# Reading mutations in a minibinder against a Nitrospina response regulator

The target is a response regulator from Nitrospina, or possibly one domain of it.

Target sequence: MDILLIDQESEVLDLLENLIRFASPEGNGWSIQKTNKPEDAVQLALQNGFDLVVMDPRFSEKWGLPLIKTIREVRPRTTVIVLCNCGSDLCSLYCRDRYREFGVNHHVDKTKGLLGIPGMVRDCQRNAAVC

Starting binder: PSAEERLARIAEILEQLANFYPKVGIEELSDEIVERIAELFDMNMSDEEIEELMKNPRYRRLMRKIREKKRRRRRRR

The predicted pose of the binder on its target:
Amino acid sequence: MDILLIDQESEVLDLLENLIRFASPEGNGWSIQKTNKPEDAVQLALQNGFDLVVMDPRFSEKWGLPLIKTIREVRPRTTVIVLCNCGSDLCSLYCRDRYREFGVNHHVDKTKGLLGIPGMVRDCQRNAAVC
Amino acid sequence: PSAEERLARIAEILEQLANFYPKVGIEELSDEIVERIAELFDMNMSDEEIEELMKNPRYRRLMRKIREKKRRRRRRR
Repeated sequence: MDILLIDQESEVLDLLENLIRFASPEGNGWSIQKTNKPEDAVQLALQNGFDLVVMDPRFSEKWGLPLIKTIREVRPRTTVIVLCNCGSDLCSLYCRDRYREFGVNHHVDKTKGLLGIPGMVRDCQRNAAVC
Repeated sequence: PSAEERLARIAEILEQLANFYPKVGIEELSDEIVERIAELFDMNMSDEEIEELMKNPRYRRLMRKIREKKRRRRRRR
């Protein structure tokens, strides 16, 4: 399973990788690439085939959600999970509609939902056609 | 991986979690966050690992929660 993690903060990238690998017996065998650099994110996401991309779109004002749209157009089988920071029900509804327009498969509140990501990754492995 | 290496890895993840949530100690995390951490860890820690980390007061609250969830899982029919 090939995973790409994109976030502005290297500490979040390291935490996500550790959680994903720790929570699954197969996790140590997964290919997990990480970046916090916009140029590398664009190059990796578009030139490589990933099963799953987990992204905080705030890593780049220029790319963020536009990169997701391009990934979904070029590689429609790649699952994209967005880390958002809404904090309210009204903001959550707004983000859902906006993310859907860009082709986001799932969005997760970064603070409250981080610990649910390993389960989503396992579901993606077990059911790659639906992920 | 040795027992010491696994314990160091687990402690590293616990500290990363404490730093991620508004820089409070792991012992000060909300009950909701503690419950979610325990759900993730209960199938991925041995009894020996839990008891070793229980010796550290910083991790004791979370280790008790993990131990409780493991005990409930074992009693389930």

Every structure and outcome here is a computed prediction, with no experimental measurement behind it.

## 1. I13L

Ile13, in the binder's first helix, packed against target Asn18 and Phe22. With I13L in place, the binder was predicted to bind about as well as the starting design, which remained the running best. Leucine kept both contacts and added target Leu19, while binder Leu40 reached Leu19 and Met45 reached Phe22. One hydrophobic side chain apparently stood in for another of equal size.

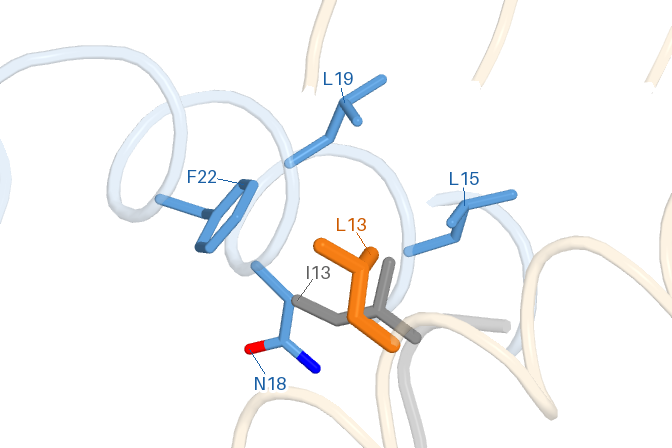
I13L beside target Leu15, Asn18, Leu19 and Phe22, with the old side chain gray, the new one orange and target residues blue. Only one of the repeated predictions is pictured each time, with dashes for its possible hydrogen bonds; the text goes by what most predictions agree on, which may be fewer bonds.

## 2. R6Y+I13N+Q16V

In helix 1, Arg6 grazed target Phe22, Ile13 packed on Asn18 and Phe22, and Gln16 lay against Leu15 while hydrogen-bonding to Asn18. The predicted effect on binding was a large reduction, and the mutant could not be placed reliably on the target. Asparagine is a polar substitute for isoleucine, and valine cannot make glutamine's hydrogen bond, but the three mutations could not be judged separately.

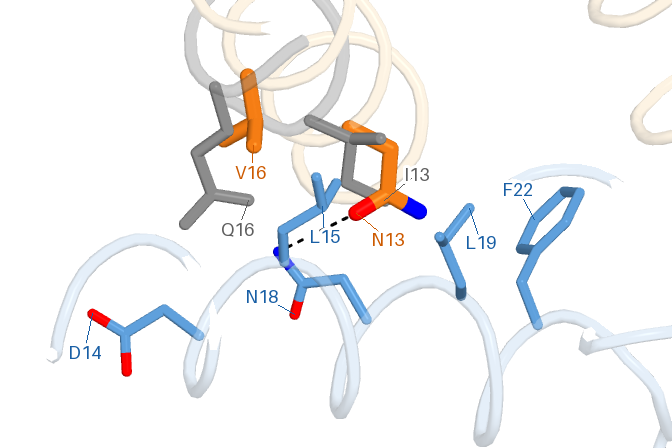
I13N and Q16V near target Leu15, Asn18 and Phe22.

## 3. F20D

Binder Phe20, in helix 1, touched target Val12, Leu15, Lys110, Thr111 and Leu114. F20D was predicted to hinder binding severely, and no dependable binding arrangement emerged. A small, charged aspartate probably could neither fill this largely hydrophobic pocket nor make up for the water it would shed on entering.

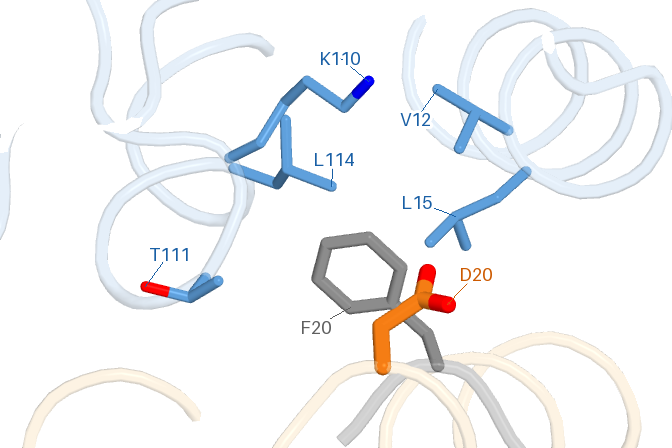
F20D among target Val12, Leu15, Lys110, Thr111 and Leu114.

## 4. L40R

Leu40, in the binder's second helix, rested on target Ala23 and Pro118. With L40R in place, the binder was expected to bind far worse, and its position became uncertain. Those nonpolar target side chains offer nothing to balance a charge, which likely made arginine a poor fit.

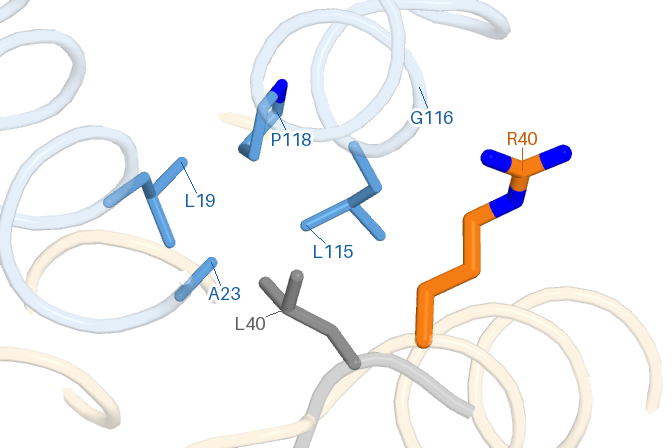
L40R, overlaid on the earlier design's pose, near target Ala23, Leu115 and Pro118.

## 5. L17A+F20L+L40M

Binder Leu17 packed on target Leu15 from helix 1, Phe20 occupied its pocket nearby, and Leu40 met Ala23 and Pro118. The computed effect was a steep reduction in binding, with no trustworthy model of the complex. All three replacements were nonpolar, suggesting that size and shape also mattered, although no single mutation could be blamed.

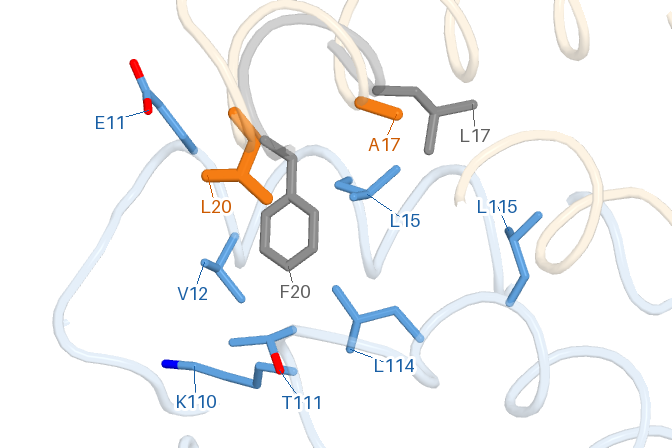
F20L and L17A near target Val12, Leu15, Leu114 and Leu115.

## 6. L17R

This mutant changed only binder Leu17, the partner of target Leu15. L17R was predicted to hinder binding greatly and left the docking unresolved. The likely cost was replacing a leucine-to-leucine contact with a charged group in hydrophobic surroundings.

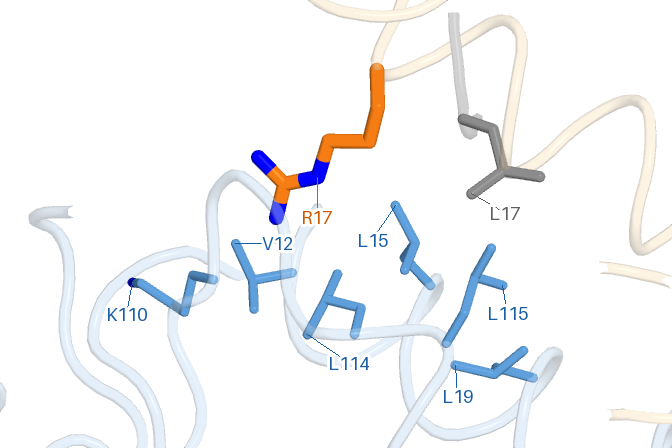
L17R near target Leu15, Leu19, Leu114 and Leu115.

## 7. I33R

Ile33, in helix 2, only brushed target Leu115. With I33R in place, the binder was predicted to bind worse. Arginine made an equally faint contact with target Thr111, so the contacts explained little. Isoleucine may have helped hold the binder's own helices together.

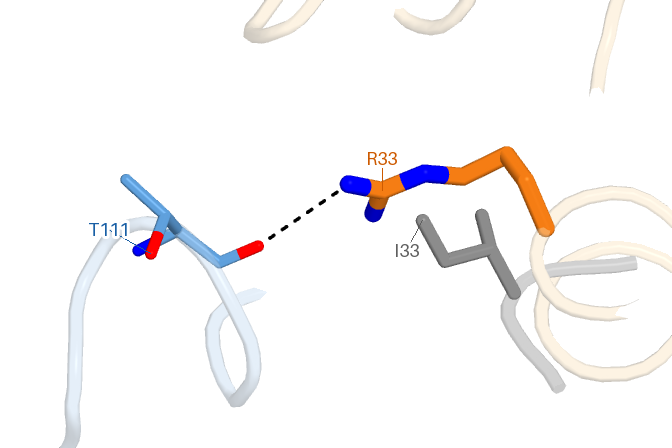
I33R beside target Thr111.

## 8. R36Q

Binder Arg36, in helix 2, lay against target Leu115. The predicted effect of R36Q was an improvement, and this mutant became the running best. Glutamine kept the Leu115 contact and hydrogen-bonded to the backbone of target Lys112. Packing on target Thr111 also passed from binder Phe20 and Tyr21 to Val24 and Ile26. A neutral amide may have suited this spot, between a leucine and a lysine-bearing loop, better than a positive charge.

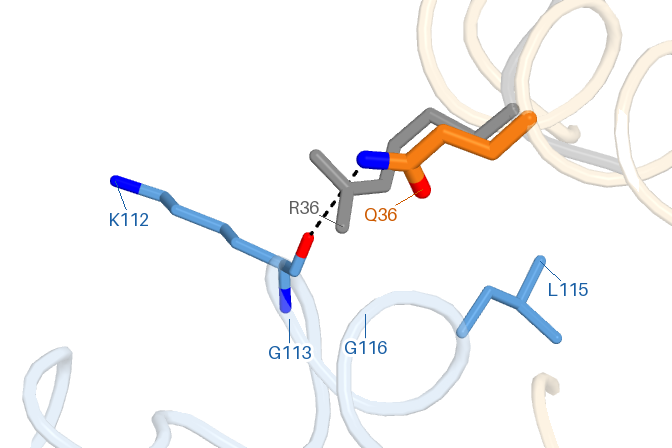
R36Q near target Lys112, Gly113, Leu115 and Gly116.

## 9. I26L

Ile26, in a binder loop, now packed on target Thr111. I26L was predicted to hinder binding. Leucine found no lasting contact and binder Val24 also left Thr111, although Phe20 regained that residue and Leu40 regained target Pro118. Isoleucine's branch close to the backbone perhaps fitted the loop better.

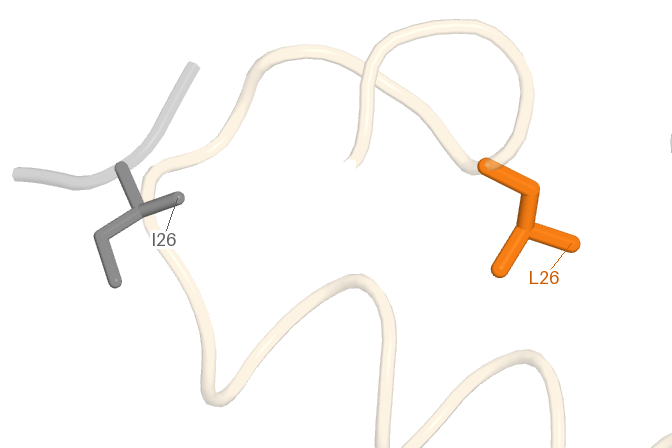
I26L, with the old binder overlaid on the new pose and no target residue close enough to draw.

## 10. L17Q

In the running best, binder Leu17 touched both Leu15 and Leu115 of the target. With L17Q in place, the binder was expected to bind much worse, and no convincing complex was found. Since neutral glutamine fared poorly like arginine, the position probably needed hydrophobic bulk, beyond a mere absence of charge.

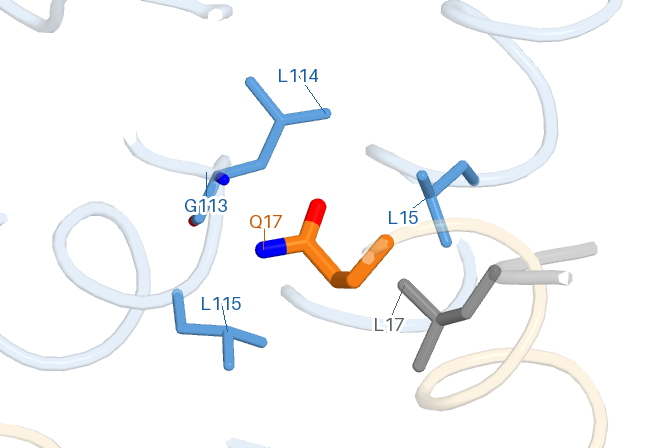
L17Q near target Leu15, Leu114 and Leu115.

## 11. F20L+Y21H+I26M

Binder Phe20 contacted target Val12, Leu15, Lys110 and Leu114, neighboring Tyr21 skimmed Thr111 and Leu115, and Ile26 packed on Thr111. The modelled effect on binding was a large reduction. Leu20 retained only target Leu15, His21 just grazed Thr111, and both Met26 and Val24 of the binder lacked steady contact with Thr111. Underfilling the pocket at position 20 was a plausible cause, though the other mutations may have contributed.

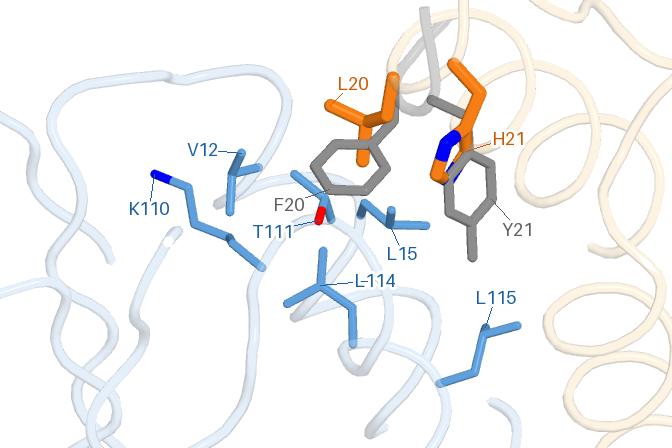
F20L and Y21H near target Val12, Leu15, Lys110, Thr111 and Leu114.

## 12. I13F+L17R+K23M

Along helix 1, Ile13 met target Asn18 and Phe22, Leu17 met Leu15 and Leu115, and Lys23 lightly touched Glu11. The combination was predicted to hinder binding severely, leaving the binder without a reliable placement. L17R alone had done the same to the starting design, so little could be learned about the other two mutations.

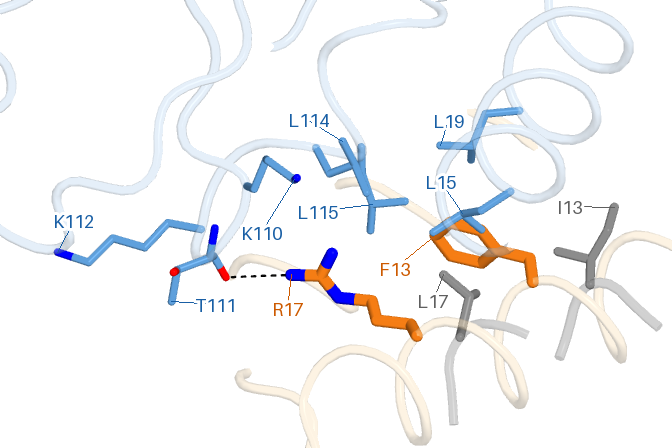
I13F and L17R near target Leu15, Leu19, Leu114 and Leu115.

## 13. I37Y

Binder Ile37, in helix 2, packed on target Leu115. With I37Y in place, the binder was predicted to bind worse. Tyrosine still touched Leu115, and binder Leu40 gained target Pro118, so lost contacts were not the explanation. The larger ring may have fitted awkwardly.

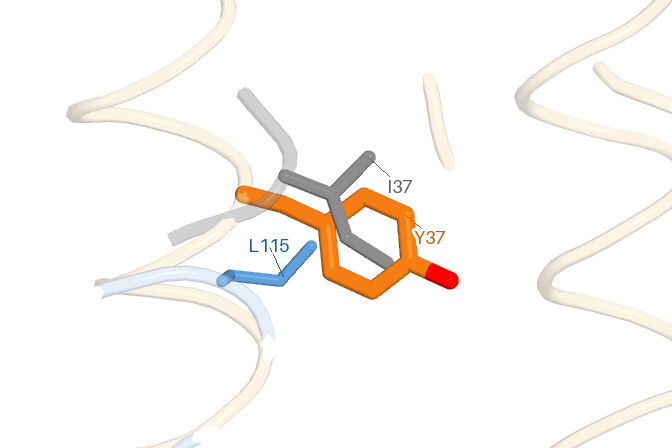
I37Y beside target Leu115.

## 14. R9M+M43E+N44R

Arg9, in helix 1, hydrogen-bonded to target Asn28. In helix 2, Met43 had no persistent target contact and Asn44 lay on target Phe22. The predicted effect on binding was an improvement, and all three mutations entered the running best.

Met9 and Glu43 made no steady target contacts, whereas Arg44 packed along target Phe22, Ala23 and Pro25 and hydrogen-bonded to the Phe22 backbone. Binder Leu17 gained target Leu19, Phe20 gained Thr111, and Leu40 gained Pro118. Meanwhile, binder Val24 and Ile26 left Thr111, and Gln36 lost its hydrogen bond. Arginine's reach offered an appealing explanation, but the gain belonged to the set as a whole.

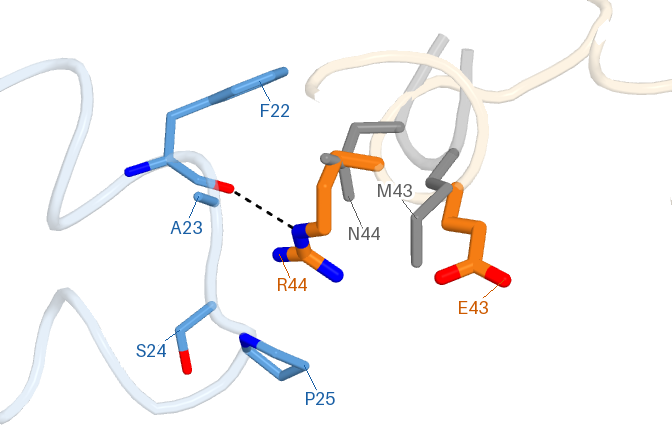
N44R and M43E near target Phe22, Ala23, Ser24 and Pro25.

## 15. K23R

At this stage, Lys23 in helix 1 had no stable contact with the target. K23R was predicted to hinder binding. Arginine had none either and kept the positive charge, so the contacts left this result unexplained.

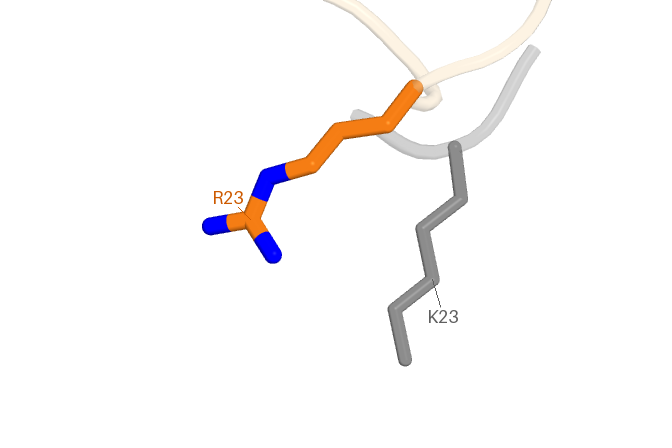
K23R, with no target residue near enough to show.

## 16. P22K

Binder Pro22, also in helix 1, made no sustained target contact. With P22K in place, the binder was predicted to bind better, and the mutant became the running best. Lys22 stayed clear of the target too, but binder Leu17 regained target Leu115. Proline lacks the backbone NH used in helical hydrogen bonds, so replacing it may have steadied the helix carrying Leu17 and Phe20.

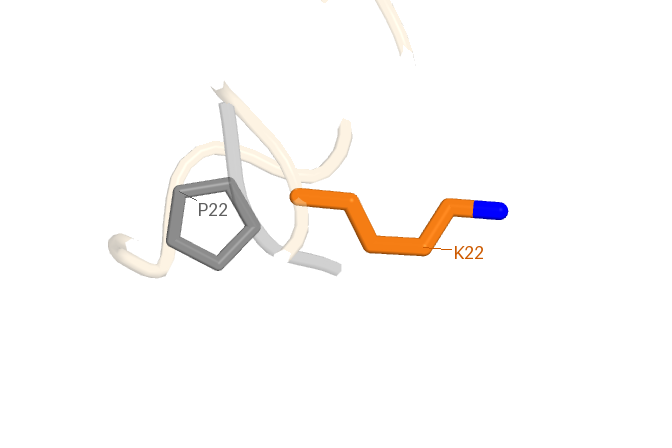
P22K, with no target residue within drawing range.

## 17. E12D+L40K+R44K

Glu12, in helix 1, grazed target Asn18, Leu40 packed on Ala23 and Pro118, and Arg44 spanned Phe22, Ala23 and Pro25. The computed effect was a large reduction in binding.

Asp12 lost contact, and Lys40 shifted to target Leu115. Lys44 kept Phe22 and Ala23 and hydrogen-bonded to the Ala23 backbone, but sat close to the like charge of target Arg122. Binder Leu17 lost target Leu19, while Gln36 and Ile37 lost Leu115. Charge at position 40 was a likely contributor, given L40R, and repulsion at position 44 may have added to it.

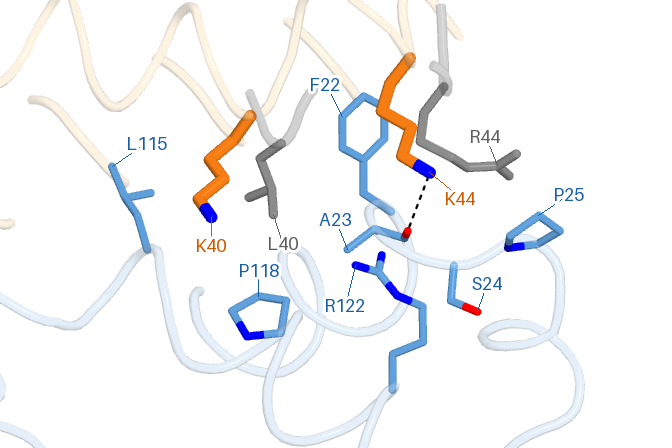
R44K and L40K near target Phe22, Ala23, Leu115, Pro118 and Arg122.

## 18. Y21F

Binder Tyr21 only lightly touched target Thr111, Leu114 and Leu115. Y21F was predicted to be roughly neutral for binding, and the running best kept its tyrosine. Phenylalanine packed on Leu115, and the hydroxyl appeared dispensable in this design.

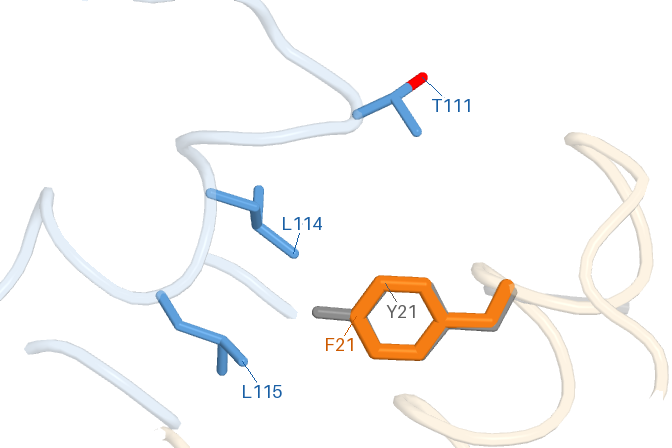
Y21F near target Thr111, Leu114 and Leu115.

## 19. R44V

Binder Arg44 hydrogen-bonded to the backbone of target Phe22 and packed on Phe22, Ala23 and Pro25. With R44V in place, the binder was expected to bind worse. Valine kept Phe22 and Ala23 but lost Pro25 and the hydrogen bond, and binder Ile37 lost target Leu115. This single mutation suggested that arginine's length and polar tip were useful here.

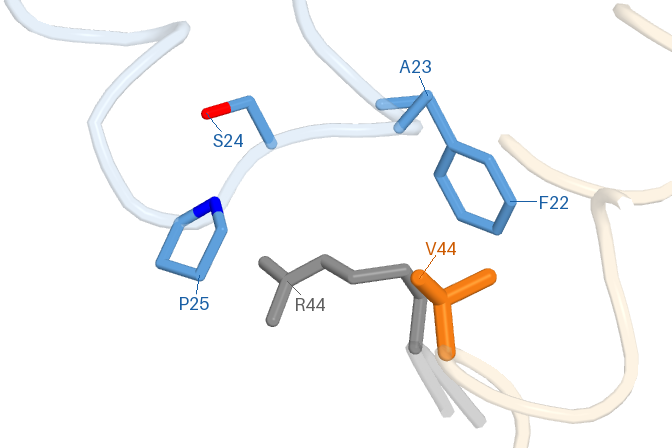
R44V beside target Phe22, Ala23, Ser24 and Pro25.

## What this target wants from a binder

The best design overall was mutant 16, carrying R9M+P22K+R36Q+M43E+N44R. It was predicted to bind far better than the starting design, with a confidently modelled interface.

Final binder: PSAEERLAMIAEILEQLANFYKKVGIEELSDEIVEQIAELFDERMSDEEIEELMKNPRYRRLMRKIREKKRRRRRRR

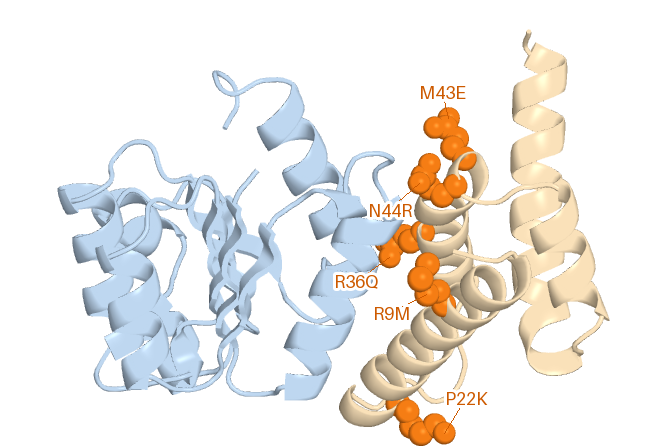
The whole final complex, with the target pale blue, the binder pale orange and side chains that differ from the start as orange spheres.

The predictions favored a hydrophobic center on helix 1. Binder Phe20 filled the pocket of target Val12, Leu15, Lys110, Thr111 and Leu114, and Leu17 met Leu15, Leu19 and Leu115. Binder Ile10, Ile13 and, from helix 2, Phe41 packed on target Phe22, with leucine also tolerated at position 13. Helix 2 further supplied Ile37 against target Leu115 and Leu40 against Ala23 and Pro118.

Around that center, the models favored polar side chains: binder Gln36 beside target Leu115, and Arg44 reaching the Phe22 backbone and Pro25. In the final model, binder Gln16 also hydrogen-bonded to target Asn18, and Lys23 formed a salt bridge with Glu11. Lysine was preferred to proline at binder position 22, despite making no steady contact.

The predictions argued most strongly against polar or charged residues at binder position 17 and against charge at 20 or 40. They also disfavored tyrosine at 37, valine at 44, arginine at 23 or 33, and leucine at 26, so even conservative swaps at the edge of the interface could carry a cost.